Q: The target is a GIY-YIG domain-containing protein from Gammaproteobacteria.

Target sequence: MQTTEDCWFLYMVRTASGALYTGITTDVARRFLQHQQGTGAKALRGKGPLTLVFQCPAGDRSRASKLEYRLKQQPRADKLRLVEQQPDNLLLWLTGQP

Starting binder: DELKEALKEAVPRRYNRINNAILQRFHARVEAALEKAGSGEEKARIQKRLQKIQVLLIIMGQEKRRRLVRLIDQ

Backbone model:
Amino acid sequence: MQTTEDCWFLYMVRTASGALYTGITTDVARRFLQHQQGTGAKALRGKGPLTLVFQCPAGDRSRASKLEYRLKQQPRADKLRLVEQQPDNLLLWLTGQP
Amino acid sequence: DELKEALKEAVPRRYNRINNAILQRFHARVEAALEKAGSGEEKARIQKRLQKIQVLLIIMGQEKRRRLVRLIDQ
């Protein structure tokens, strides 16, 4: 079985206060559980309850990192619109659908 | 071939959109329950259930997606 597949995902988590966190991972369930348990991102510790509000496949590590960087640079209003619209192609959304 | 590669790109995207929609409906029901909750203890109980069920929904969605991709690839 191939182990080097394009298996990265981009995801977004909302905190109890409504703040949005963007990340990438190869396993959304495992990473989200880590965040819930306080063993994940330092920024999310003590910020529960957490809500997973977006996820999508993001390709290999390099492609996922580029998507993460571009999404993190979007204003909060645009991130909220992303969550509302739930596009199935994040790259297309970032380039053509503000 | 080229069709197989196109399906391997499109199908995981479609399945993630479906999984996101399921989570959105679940979260809406939780928010409605929280609005009706009369006490902080009841809200805490609802939130604890939210966290458990949310993780299970994410796991189930991931397992279905992985299985479908493997079938396409085989």

A: Every structure and binding change here comes from a computer prediction, and none is measured.

Q: The binder's Asn20 hydrogen-bonds to the target's Gln86 and the backbone of its Gln55. What does N20Y do?

A: It causes a large predicted loss, and the mutant has no reliable bound arrangement. A bulky ring probably cannot reproduce the bonds of a compact amide.

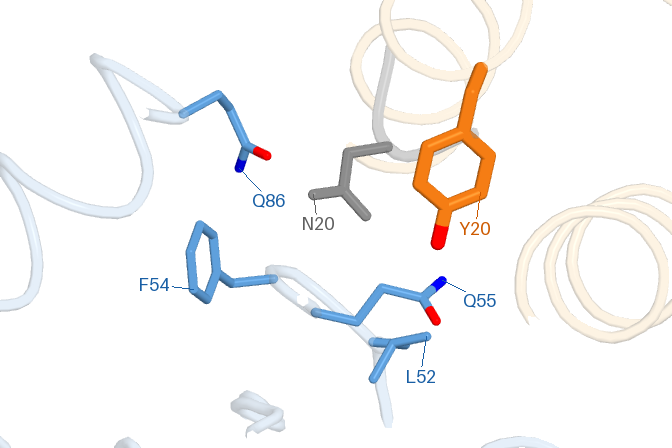
N20Y overlaid on the parent pose near target Gln55 and Gln86, with the old side chain gray, the new one orange and target residues blue. Here and below, any dashes link polar atoms that lie close in one sampled model; some don't hold up in repeat predictions, and the text doesn't count them.

Q: Val55, on the binder's second helix, rests against target Phe32. How does V55S fare?

A: The predicted loss is large, with no dependable placement on the target. Small, polar serine is likely a poor partner for that aromatic ring.

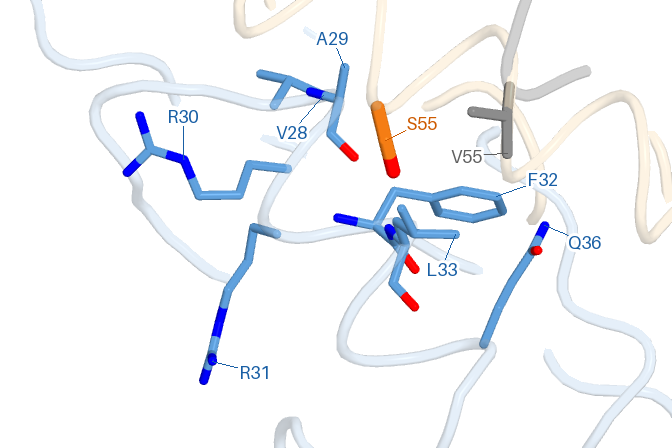
V55S overlaid on the parent pose near target Phe32 and Leu33.

Q: On the first helix, Asn16 lies against target Cys56 and Pro57. What about N16T?

A: A large predicted gain makes this the parent sequence. Thr16 meets target Gln55 and Pro57, while binder Asn19 gains a hydrogen bond to Gln55. Threonine's branched shape may seat the helix better against this strand.

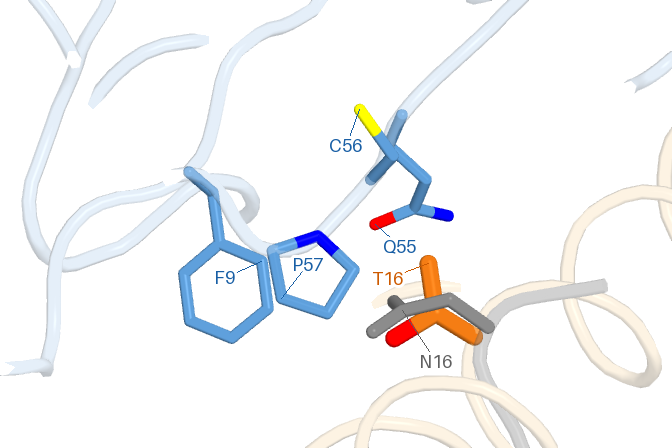
N16T beside target Gln55, Cys56 and Pro57.

Q: Binder Asn20 now bonds to the side chain of target Gln55 as well. What happens with N20T?

A: This swap brings a large predicted loss and leaves the binding mode uncertain. Threonine is polar, but its hydroxyl probably cannot bridge the partners that the amide reaches.

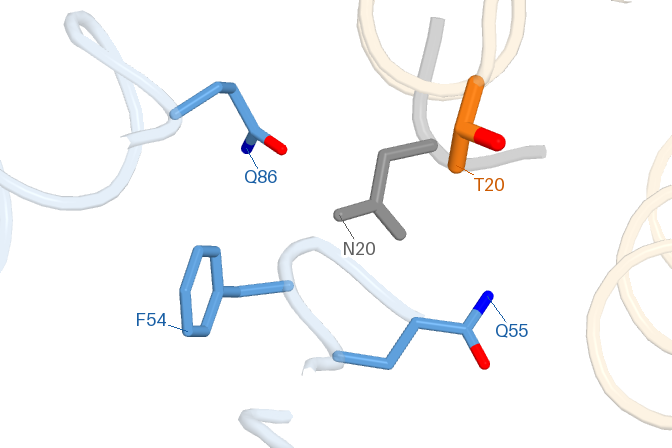
N20T overlaid on the parent pose near target Gln55 and Gln86.

Q: And N19M, replacing the neighboring asparagine that bonds to target Gln55?

A: Predicted binding falls sharply, and no convincing complex emerges. Methionine cannot match an amide's hydrogen bonding, which may be part of the cause.

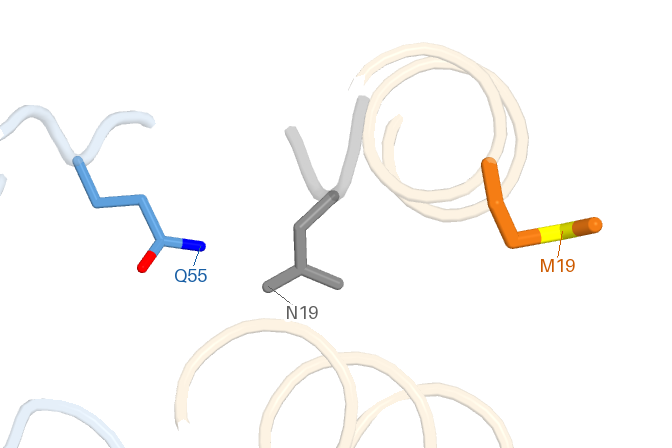
N19M overlaid on the parent pose near target Gln55.

Q: N20F puts phenylalanine where the binder contacts target Gln55 and Gln86. What follows?

A: A large predicted loss follows, with the binder's position unresolved. Like tyrosine, phenylalanine is probably too bulky here, and it has no polar group to offer.

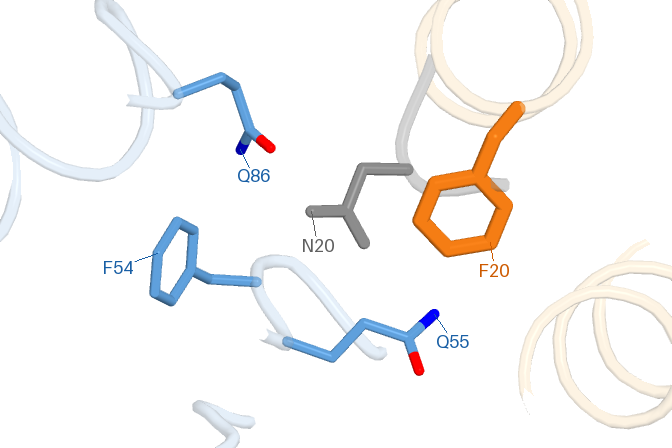
N20F overlaid on the parent pose near target Phe54, Gln55 and Gln86.

Q: Binder Thr16 touches target Gln55 and Pro57. How does T16S compare?

A: It shows a large predicted loss and cannot be placed reliably. Serine keeps the hydroxyl but lacks the methyl group, suggesting that threonine's value lies in its packing.

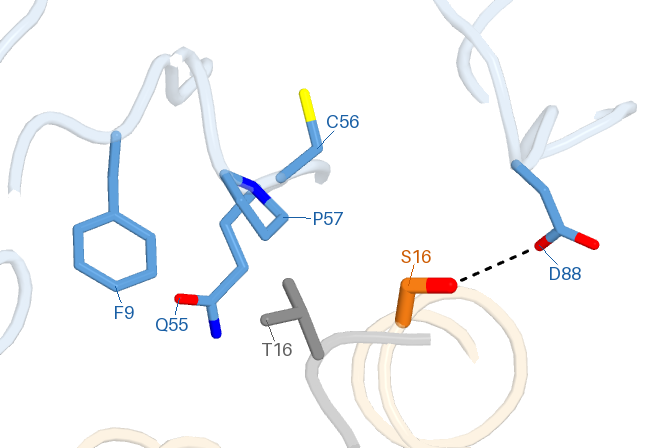
T16S near target Gln55, Cys56 and Pro57.

Q: Pro12, in the binder's first helix, only grazes target Gln2 and Pro57. What does P12S do?

A: It gives a predicted gain and joins N16T in the parent sequence. Ser12 still only brushes Pro57, but binder Arg13 now leans on that proline. Binder Gln51 trades packing for a hydrogen bond at target Gln36 and reaches Pro49, while binder Gln54 leaves target Thr51. Removing proline's backbone constraint may let the helices settle differently.

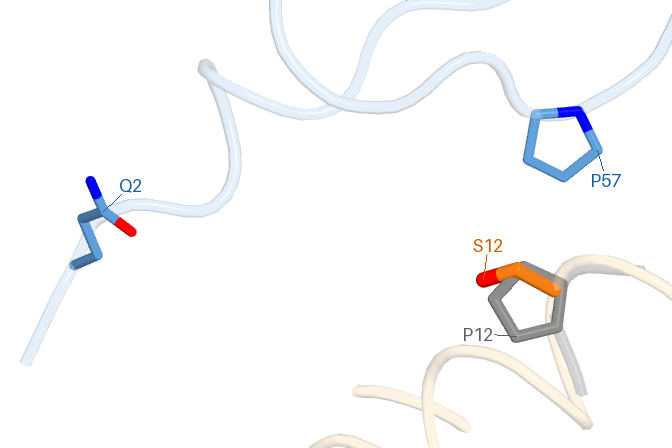
P12S beside target Gln2 and Pro57.

Q: On the second helix, Ile59 makes marginal contact with target Ala29. What about I59A?

A: Predicted binding holds level, so the parent sequence stays. Ala59 is similarly peripheral. Binder Gln62 exchanges its bonds to target residues 27 to 29 for contacts with Phe9 and Gln55, and binder Thr16 adds target Cys56. These shifts may offset each other.

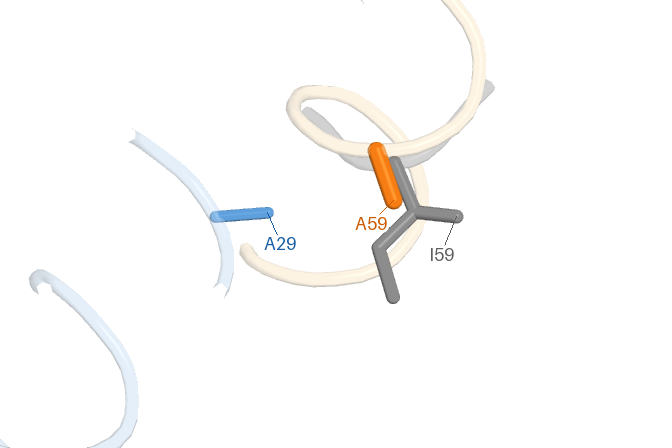
I59A beside target Ala29.

Q: Binder Gln54 lies against target Phe32 and hydrogen-bonds to the target backbone at Leu50 and Leu52. How does Q54W do?

A: The mutant suffers a large predicted loss, with no trustworthy bound structure. Tryptophan's rigid rings probably cannot satisfy both backbone sites as the amide does.

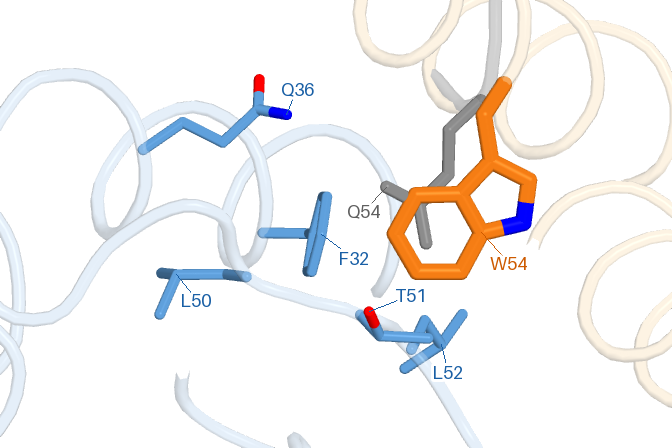
Q54W overlaid on the parent pose near target Phe32, Leu50 and Leu52.

Q: And Q54Y, starting from those same contacts?

A: That is also a large predicted loss. Tyr54 touches target Phe32 and Thr51 and keeps the bond to Leu52, but not to Leu50. Binder Gln51 also loses target Gln36, Pro49 and Leu50. Aromatic packing seems a poor substitute for this polar network.

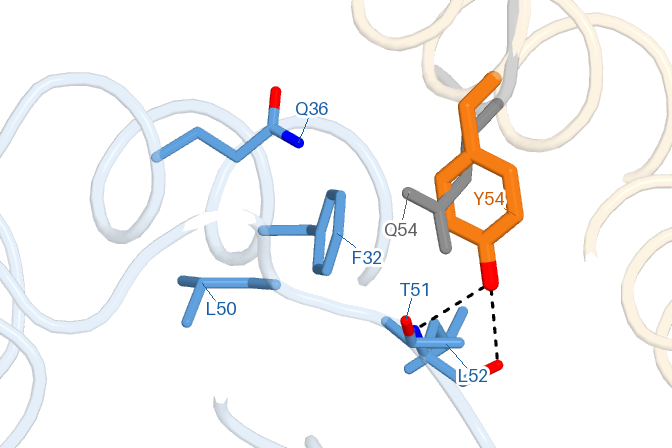
Q54Y beside target Phe32, Leu50, Thr51 and Leu52.

Q: Glu35, on the binder's first helix, has no lasting contact with the target. Does E35A matter?

A: The prediction is essentially unchanged, and the swap is not kept. Ala35 also stays clear of the target, so this charge appears dispensable.

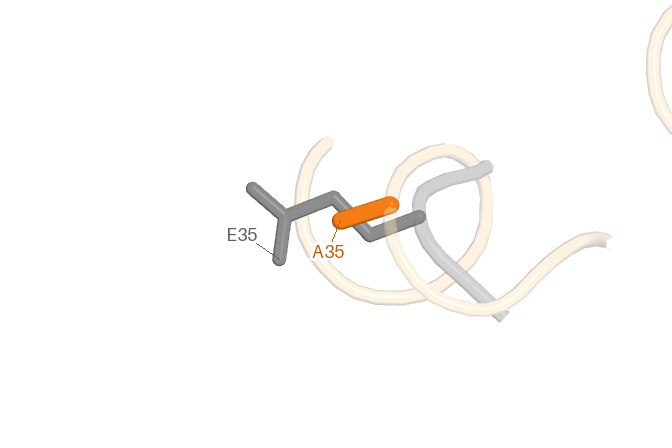
E35A, with no target residue close enough to draw.

Q: Tyr15, on the same helix, also lacks a regular target partner. What about Y15M?

A: Neither gain nor loss is predicted, so Tyr15 stays. Methionine finds no partner either, and added packing between binder Gln51 and target Gln36 brings no evident benefit.

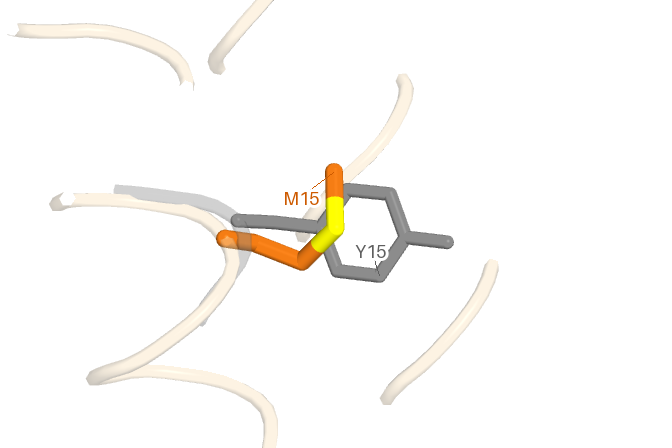
Y15M, with no target residue within drawing range.

Q: Binder Ser12 lightly touches target Pro57. What comes of S12N?

A: It is about even with the parent sequence, which is retained. Asn12 lies against target Cys7 and Pro57, and some packing appears elsewhere. However, the losses include binder Arg13's contact with Pro57 and binder Gln62's bond to target Asp27, so the changes may cancel.

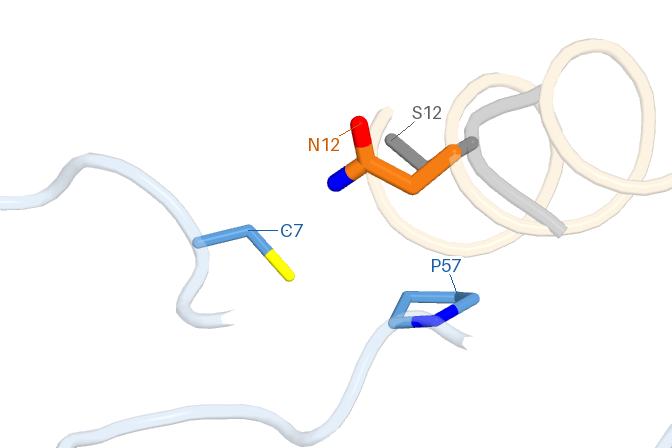
S12N beside target Cys7 and Pro57.

Q: The binder's own Leu50, on the second helix, makes no consistent target contact. What does L50A do?

A: There is a predicted gain, and the swap enters the parent sequence. Ala50 remains off the interface, but binder Val55 now reaches target Leu33. Alanine favors helices and might adjust this one, though the contacts do not establish the cause.

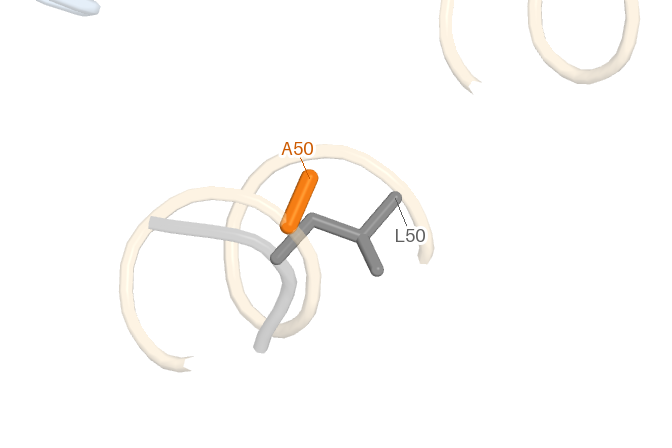
L50A, with no target residue near enough to show.

Q: Binder Ile59 skims target Ala29. How about I59V?

A: Predicted binding hardly moves, and isoleucine stays. Valine skims Ala29 too. Together with the alanine mutant, this suggests that shrinking this side chain matters little.

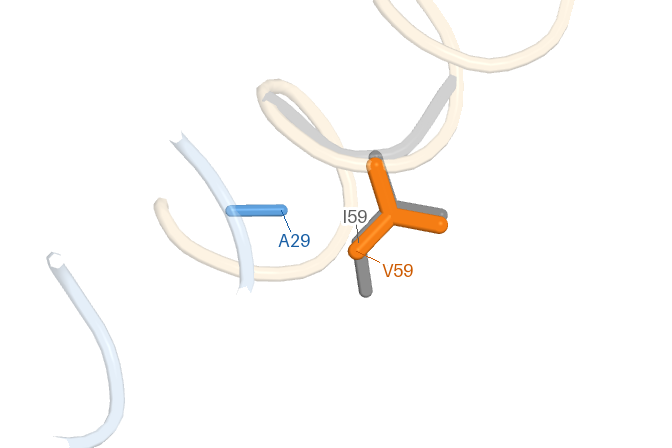
I59V beside target Ala29.

Q: Leu68, late in the binder's second helix, has no stable target contact. What happens with L68Q?

A: The outcome is neutral, and the swap is left out. Gln68 stays off the target. Contacts from binder Ser12 to target Pro57 and from binder Gln24 to target Val83 drop away without apparent cost.

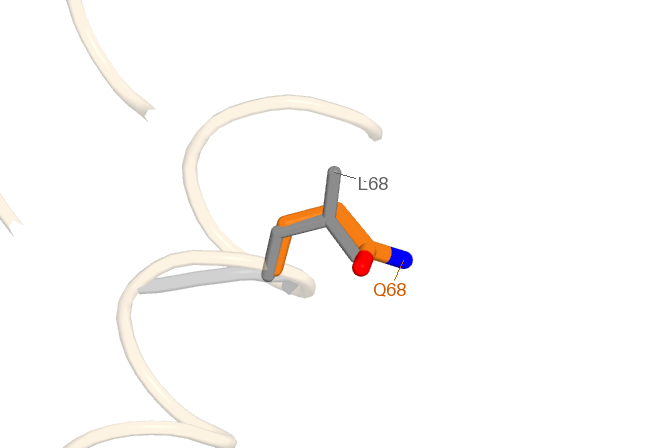
L68Q, with no target residue close enough to appear.

Q: Binder Val55 sits against target Phe32 and Leu33. What does V55L change?

A: It changes little in predicted binding, so valine remains. Leu55 keeps only Leu33. Binder Leu23 and Arg66 pick up target Leu52 and the Thr26 backbone, respectively, while binder Asn19 loses its bond to target Gln55. Unlike serine, leucine preserves the nonpolar character this patch seems to need.

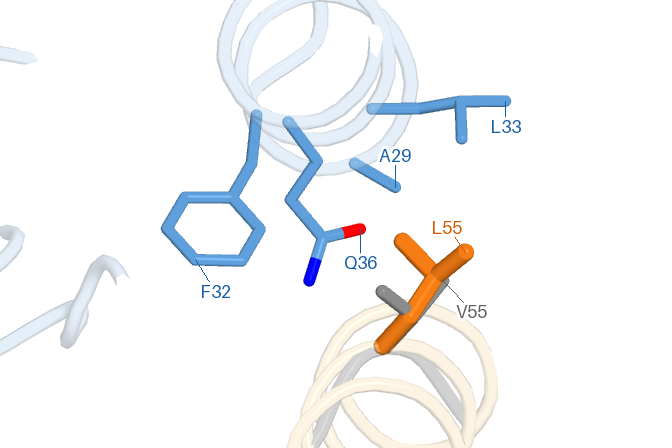
V55L beside target Phe32 and Leu33.

Q: Binder Asn20 bonds to target Gln55 and Gln86. How does N20D fare?

A: A large loss is predicted, with no well-defined complex. Aspartate is nearly the same shape, but it is charged and its side chain cannot donate a hydrogen bond. All the swaps here point toward a need for the neutral amide.

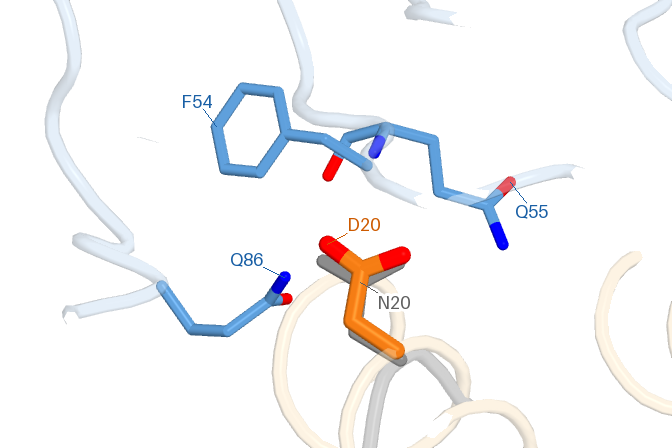
N20D overlaid on the parent pose near target Gln55 and Gln86.

Q: Which design is best overall?

A: The mutant combining N16T, P12S and L50A leads, with a large predicted gain over the start and a confidently modelled interface.

Its sequence is: DELKEALKEAVSRRYTRINNAILQRFHARVEAALEKAGSGEEKARIQKRAQKIQVLLIIMGQEKRRRLVRLIDQ

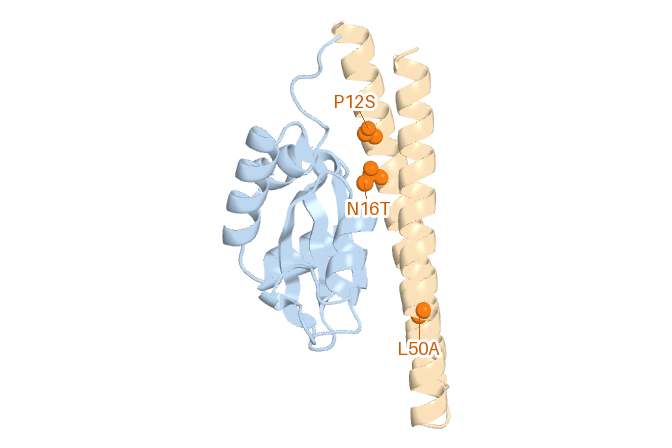
The final complex, with the target pale blue, the binder pale orange and side chains that differ from the start as orange spheres.

Q: What does this target want from a binder?

A: The predictions favor neutral amides that bond to the target's backbone: binder Asn20 at target Gln55, and binder Gln54 at target Leu50 and Leu52. On the first helix they also favor threonine at 16, serine over proline at 12, and asparagine over methionine at 19, although Asn19's bond can lapse without a net loss.

On the second helix, they favor a nonpolar side chain at 55, facing target Phe32 and Leu33, and alanine over leucine at 50. Binder Ile58 covers the adjoining hydrophobic patch, while binder Gln24, His27 and Gln62 add backbone bonds, though no swap tests these directly.

The swaps to avoid are aromatic rings at binder positions 20 and 54, threonine or aspartate at 20, and serine at 16 or 55. Positions 15, 35, 59 and 68 appear more tolerant of change.